Minibinder design against a Chitinophaga DUF2188 family protein

The binder covered a mostly helical surface of a DUF2188 family protein from a Chitinophaga species, where small and nonpolar side chains lay among charged ones. All structures and binding outcomes described here came from computational prediction, and none was measured.

Target sequence: MPWYNGDYPPSYKNKPVKVRNKAVEIANALLAEGMPEGVAIATGLKRARETFSNKNANKSRKKPLSTKRSRAKSDDEDSHV

Starting design, a 69-residue minibinder: PSYRAARMRLRMMAEVVFDEPRREASSAGGIARLIVDQYWEDFERSGKYPISRREYRRILRSIIREIMA

In silico complex, binder last:
Amino acid sequence: MPWYNGDYPPSYKNKPVKVRNKAVEIANALLAEGMPEGVAIATGLKRARETFSNKNANKSRKKPLSTKRSRAKSDDEDSHV
Amino acid sequence: PSYRAARMRLRMMAEVVFDEPRREASSAGGIARLIVDQYWEDFERSGKYPISRREYRRILRSIIREIMA
């Protein structure tokens, strides 16, 4: 049975809100495709946890590490031309 | 009929979630207990298969033994 308006299956009650909301979204879609309810609940939670456990995002934030405080303009400091 | 259908659904579910409880427990009984603790209420509330919590756990343990074999 699908879950709406902040509702969720009992097995999601201990999960962080972001994970739980995503899991419901996935589980509802799987139910619409005809998946058995118990399998849809379990699959939705697993997929949601994988989504939010993608913590390798440190590579996408590498830009802050390369903040170039030193100016490239100092290469020819004479700057007469 | 009802038992076999319940076992099929529980096998599909167990295969999906197996890796998580396996990290917490190494025996089929320990893994089954963790799955029961998390998912029994969902199964009970569906009302589709008239099996007891004890049978639910026993079926899961049997399935997990097959997965681990």

On the binder's first helix, Arg9 and Met12 lay against target Pro36, and Met12 also met target Val39. Binder Val16 contacted target Ala42, Thr43 and Lys46, with a backbone hydrogen bond to the lysine. Binder Val17 touched target Ala42, and binder Glu20 formed a salt bridge with target Arg49.

On the binder's second helix, Tyr39 covered target Ser11 and Ala42. Binder Glu41 and Arg45 rested on target Pro10, with Glu41 also pairing with target Lys13. Binder Asp42 sat against target Ser11 and Ile41 and hydrogen-bonded to the serine's backbone and side chain. Every change below was made in the binder.

1. Changing valine 17 to phenylalanine, tyrosine 39 to threonine and arginine 45 to phenylalanine decreased predicted affinity sharply. The original residues had touched target Pro10, Ser11 and Ala42, whereas the variant could not be placed reliably on the target. No single change could be blamed, and the starting design was kept.

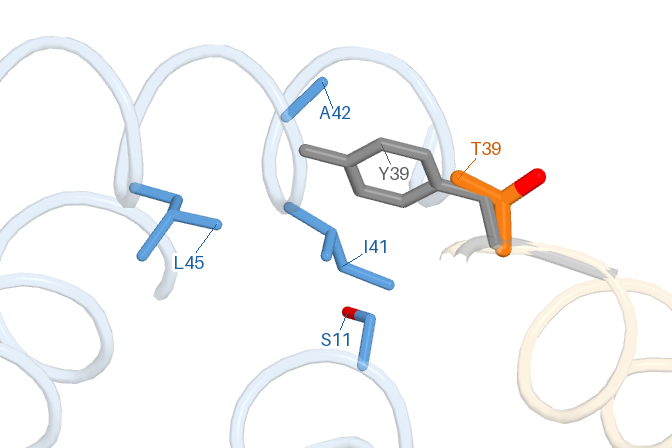
Tyrosine 39 to threonine, overlaid on the earlier pose near target Ser11, Ile41, Ala42 and Leu45, with the old side chain gray, the new one orange and target residues blue. The close-ups each come from a single predicted structure, whose polar contacts are dashed; the text counts only contacts that most of the models share.

2. With arginine 9 to serine and aspartate 42 to tyrosine, the design was a far poorer predicted binder, and both changes were dropped. No dependable binding arrangement emerged. A bulky ring probably could not reproduce the aspartate's hydrogen bonds to target Ser11, although shortening the side chain beside target Pro36 may also have mattered.

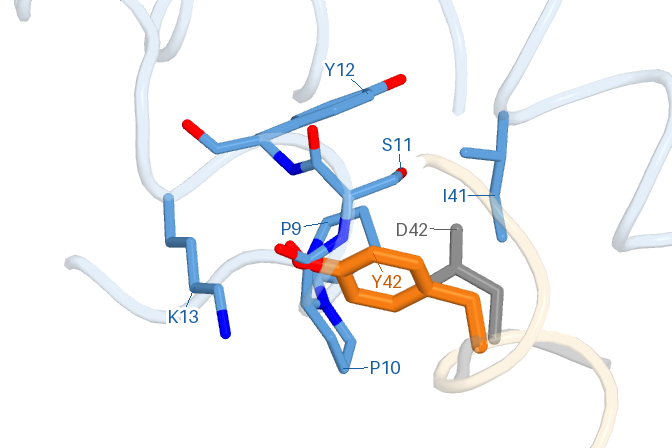
Aspartate 42 to tyrosine, overlaid on the earlier pose near target Pro10, Ser11 and Ile41.

3. Proline 21 to alanine increased predicted affinity greatly, giving a new best design so far. Neither residue made steady contact with the target. Elsewhere, binder Gln38 gained a hydrogen bond to the backbone of target Ser11, while binder Val17 lost touch with target Ala42. Proline lacks the amide hydrogen used in helical hydrogen bonding, so alanine may have helped by making the first helix more regular.

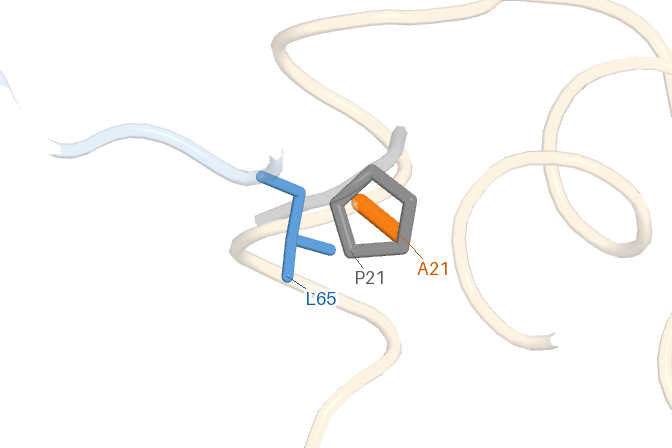
Proline 21 to alanine near target Leu65, with the old binder overlaid on the new pose.

4. Arginine 9 to glutamate together with tyrosine 39 to phenylalanine was predicted to be advantageous, and both were carried forward. Glu9 stayed against target Pro36 and added a hydrogen bond to the backbone of target Gly38. Phe39 covered target Ser11, Ile41 and Ala42 as the tyrosine had, while binder Gln38 lost its hold on Ser11. The new hydrogen bond may have contributed, but this variant alone could not separate the changes.

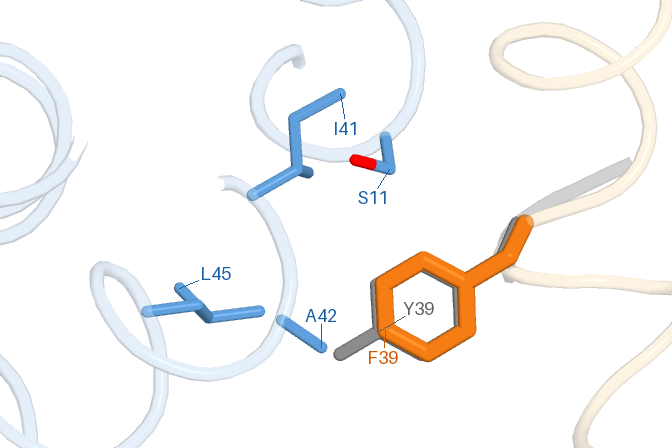
Tyrosine 39 to phenylalanine beside target Ser11, Ile41, Ala42 and Leu45.

5. Alanine 6 to leucine, arginine 23 to glutamate and glutamate 24 to lysine produced a better predicted binder, which became the best design so far. None of these first-helix positions touched the target consistently before or after, so contacts did not explain the gain.

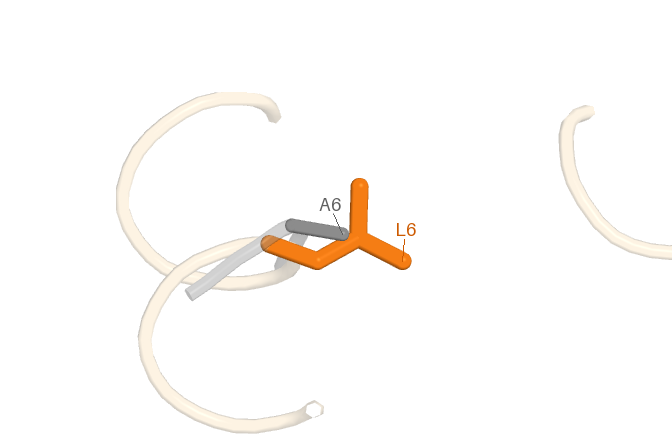
Alanine 6 to leucine, with no target residue near enough to be drawn.

6. Glutamate 41 to leucine left predicted affinity about the same and was not adopted. Leucine kept the contact with target Pro10 but gave up the salt bridge to target Lys13, suggesting that this charge pair was dispensable.

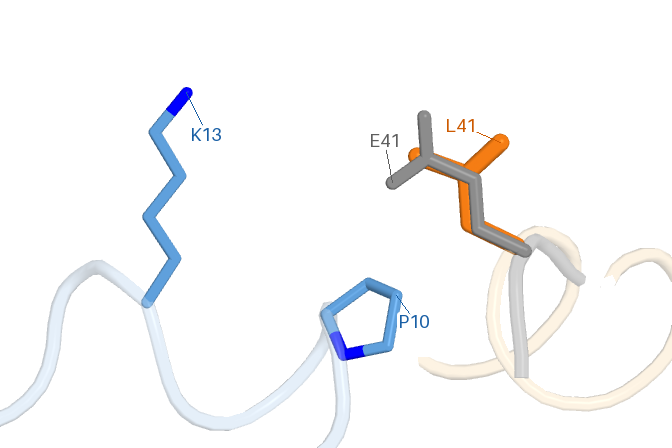
Glutamate 41 to leucine beside target Pro10 and Lys13.

7. Serine 46 to aspartate, on the second helix, was predicted to be tolerated, with no gain, and serine stayed. It had only grazed target Glu37, whereas aspartate lay against it and brought two negative charges close together. The added contact and the repulsion may have offset each other.

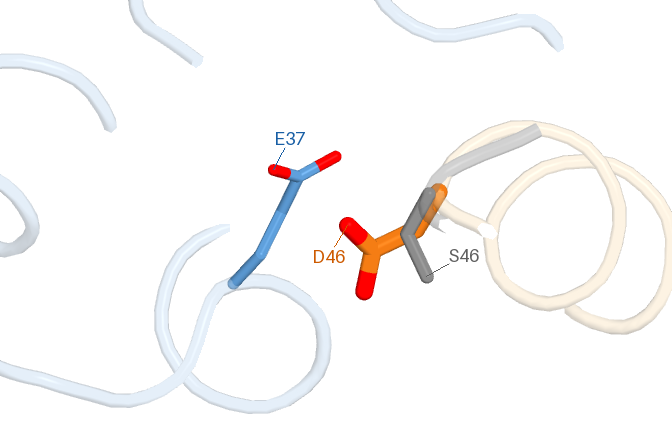
Serine 46 to aspartate beside target Glu37.

8. Changing methionine 12 to glutamine made little difference to predicted affinity, and methionine was retained. Both side chains rested on target Val39. Glutamine is polar but of similar length, and its methylene groups could plausibly supply the same contact.

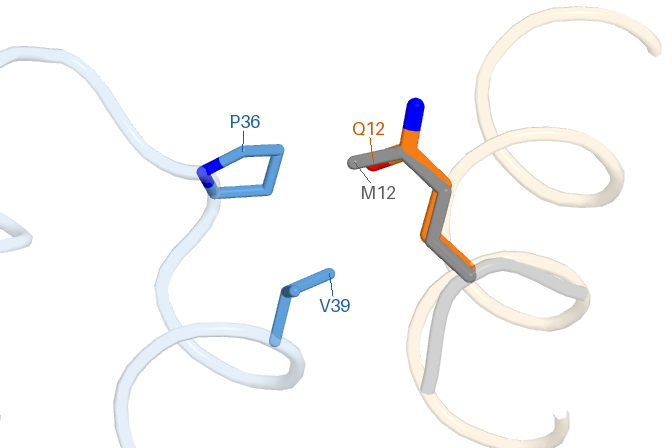
Methionine 12 to glutamine beside target Pro36 and Val39.

9. The variant with alanine 5 to glutamate, lysine 24 to tyrosine and glutamine 38 to asparagine was a comparable predicted binder and was set aside. Position 5 still had no steady target contact. Tyr24 met target Pro64 and hydrogen-bonded to the backbone of target Lys62. Asn38, replacing a loosely engaged glutamine, contacted target Leu65 and Ser66 and hydrogen-bonded to the latter's backbone. Binder Glu20 and Phe39 also reached target Pro64 and Leu65, respectively. This highly charged end of the target may be flexible, which could explain why the extra contacts brought no benefit.

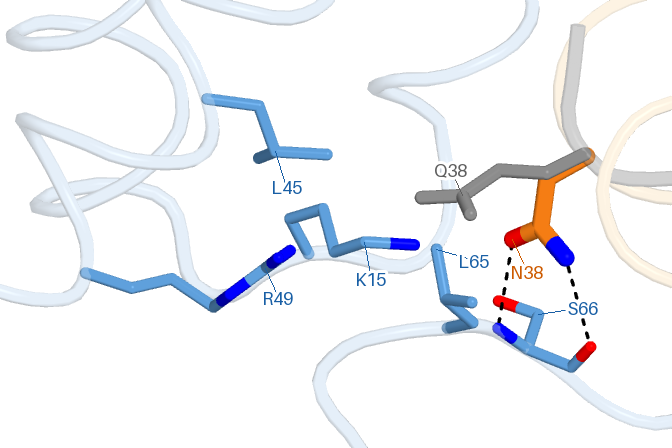
Glutamine 38 to asparagine among target Lys15, Leu45, Arg49, Leu65 and Ser66.

10. Methionine 12 to leucine with glutamine 38 to asparagine was predicted to be neutral, and neither was kept. Leu12 preserved the contact with target Val39, again suggesting latitude at this position. Asn38 only brushed target Ser11, without the contacts it had made in variant 9.

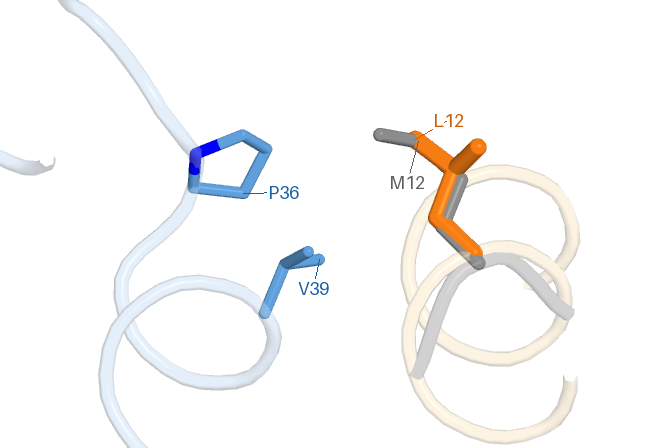
Methionine 12 to leucine beside target Pro36 and Val39.

11. Valine 16 to isoleucine, glutamine 38 to isoleucine and aspartate 42 to proline were together predicted to be severely damaging, and were discarded. The complex was too uncertain for its contacts to be read. Proline removed the carboxylate that had bonded to target Ser11 and may have distorted the second helix, though its effect was not isolated.

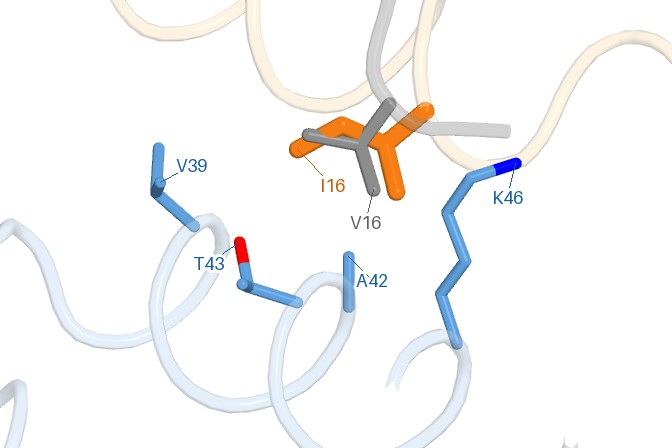
Valine 16 to isoleucine beside target Val39, Ala42, Thr43 and Lys46.

12. Returning phenylalanine 39 to tyrosine left predicted affinity essentially unchanged, so phenylalanine remained. Either ring covered target Ser11, Ile41 and Ala42. The hydroxyl seemed unimportant, which pointed to binder Glu9 as the likelier source of the gain in variant 4.

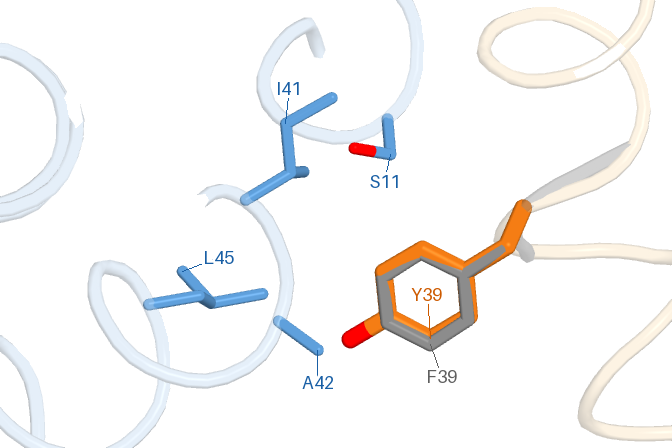
Phenylalanine 39 to tyrosine beside target Ser11, Ile41, Ala42 and Leu45.

13. Phenylalanine 39 to serine gave neither a better nor a poorer predicted binder and was not carried forward. The ring's contacts with target Ser11, Ile41 and Ala42 disappeared. Binder Met12 gained contact with target Pro36, while binder Val16 no longer leaned on target Lys46. Despite its place in the interface, the ring appeared unnecessary in this design.

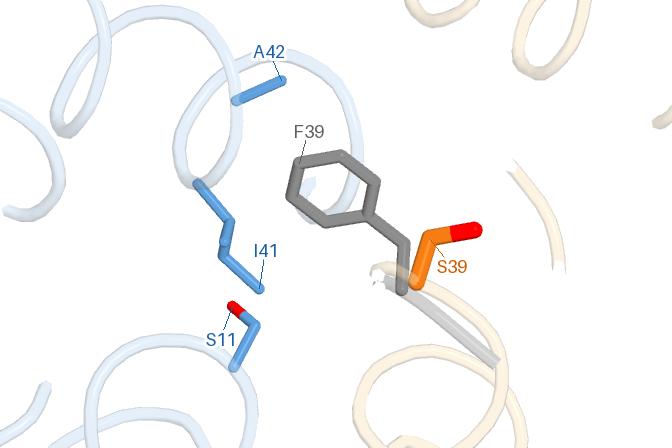
Phenylalanine 39 to serine beside target Ser11, Ile41 and Ala42.

14. Combining valine 16 to isoleucine, phenylalanine 39 to tyrosine and arginine 45 to tyrosine decreased predicted affinity, so the best design so far stood. Ile16 kept the valine's contacts and added target Thr43, and Tyr39 had been neutral alone. Tyr45 lost the arginine's contact with target Pro10. That loss was a plausible cause, but a cost from the larger residue at position 16 could not be excluded.

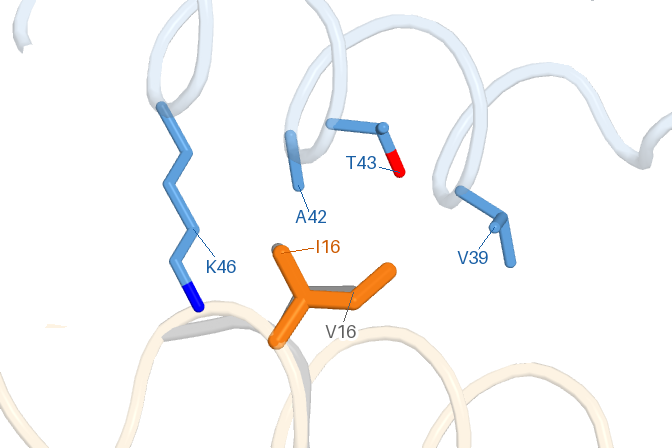
Valine 16 to isoleucine near target Val39, Ala42, Thr43 and Lys46.

15. Methionine 13 to phenylalanine, aspartate 42 to tyrosine and arginine 45 to leucine made a much poorer predicted binder, which was rejected. Met13 had only skimmed target Gly38, Val39 and Ala42, while Asp42 and Arg45 had engaged target Ser11 and Pro10. The variant had no trustworthy position on the target, like every other that replaced Asp42, although each also carried other changes.

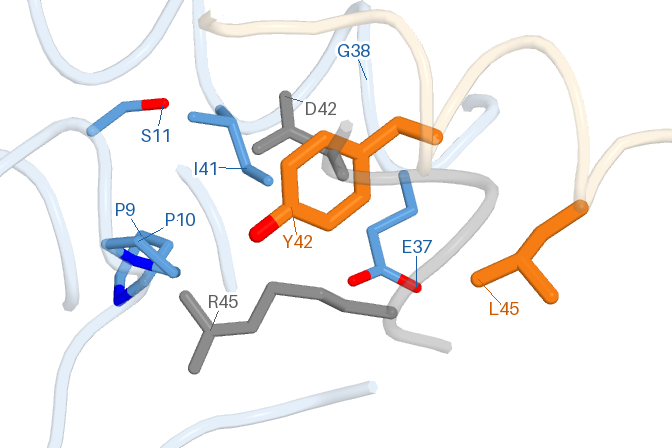
Aspartate 42 to tyrosine and arginine 45 to leucine near target Pro10, Ser11, Glu37 and Ile41.

16. After glutamate 20 to aspartate and phenylalanine 39 to leucine, predicted affinity held roughly steady, and neither change was adopted. The shorter acid formed its salt bridge with target Lys46 in place of Arg49, and binder Val16 lost its backbone hydrogen bond to Lys46. Leu39 made only glancing contact with target Ser11 and Ala42, consistent with the ring being optional.

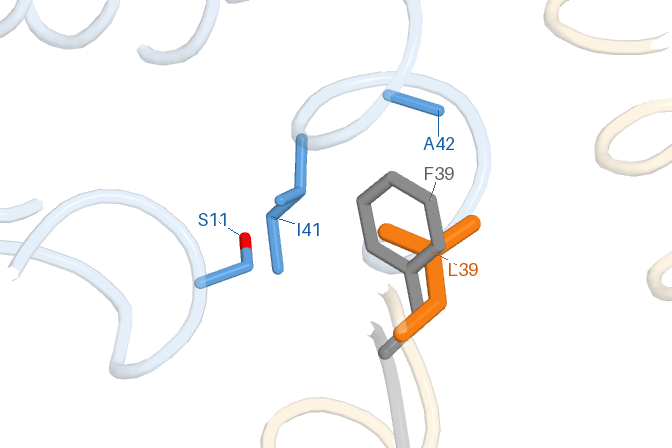
Phenylalanine 39 to leucine beside target Ser11, Ile41 and Ala42.

The best design overall was variant 5, a far better predicted binder than the start, with a confidently modelled interface. It carried alanine 6 to leucine, arginine 9 to glutamate, proline 21 to alanine, arginine 23 to glutamate, glutamate 24 to lysine and tyrosine 39 to phenylalanine.

Final sequence: PSYRALRMELRMMAEVVFDEAREKASSAGGIARLIVDQFWEDFERSGKYPISRREYRRILRSIIREIMA

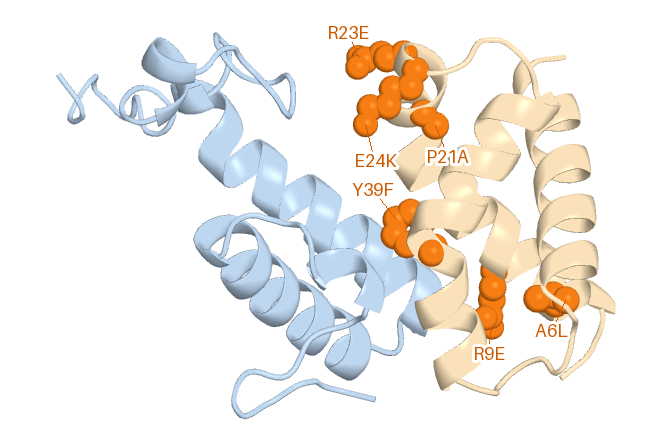
The final complex, with the target pale blue, the binder pale orange and side chains that differ from the start as orange spheres.

The predictions favored a binder that engaged this surface with two helices. On the second, they favored a short hydrogen-bond acceptor, Asp42, at target Ser11, and the long side chain of Arg45 against target Pro10, although neither was changed alone. On the first, the preferred design placed compact, nonpolar Val16 against target Ala42 and Lys46, Glu9 against target Pro36, and an acid at position 20 near target Arg49 or Lys46. The clearest single gain came from helix-friendly alanine at binder position 21, which made no steady target contact.

Other binder positions were permissive: 12 accepted methionine, leucine or glutamine against target Val39, 39 accepted aromatic or smaller side chains, and 41 accepted glutamate or leucine. The predictions disfavored proline at position 21 and combinations that replaced Asp42 with tyrosine or proline, or Arg45 with an aromatic residue or leucine. Added contacts with the target's C-terminal region brought no predicted advantage.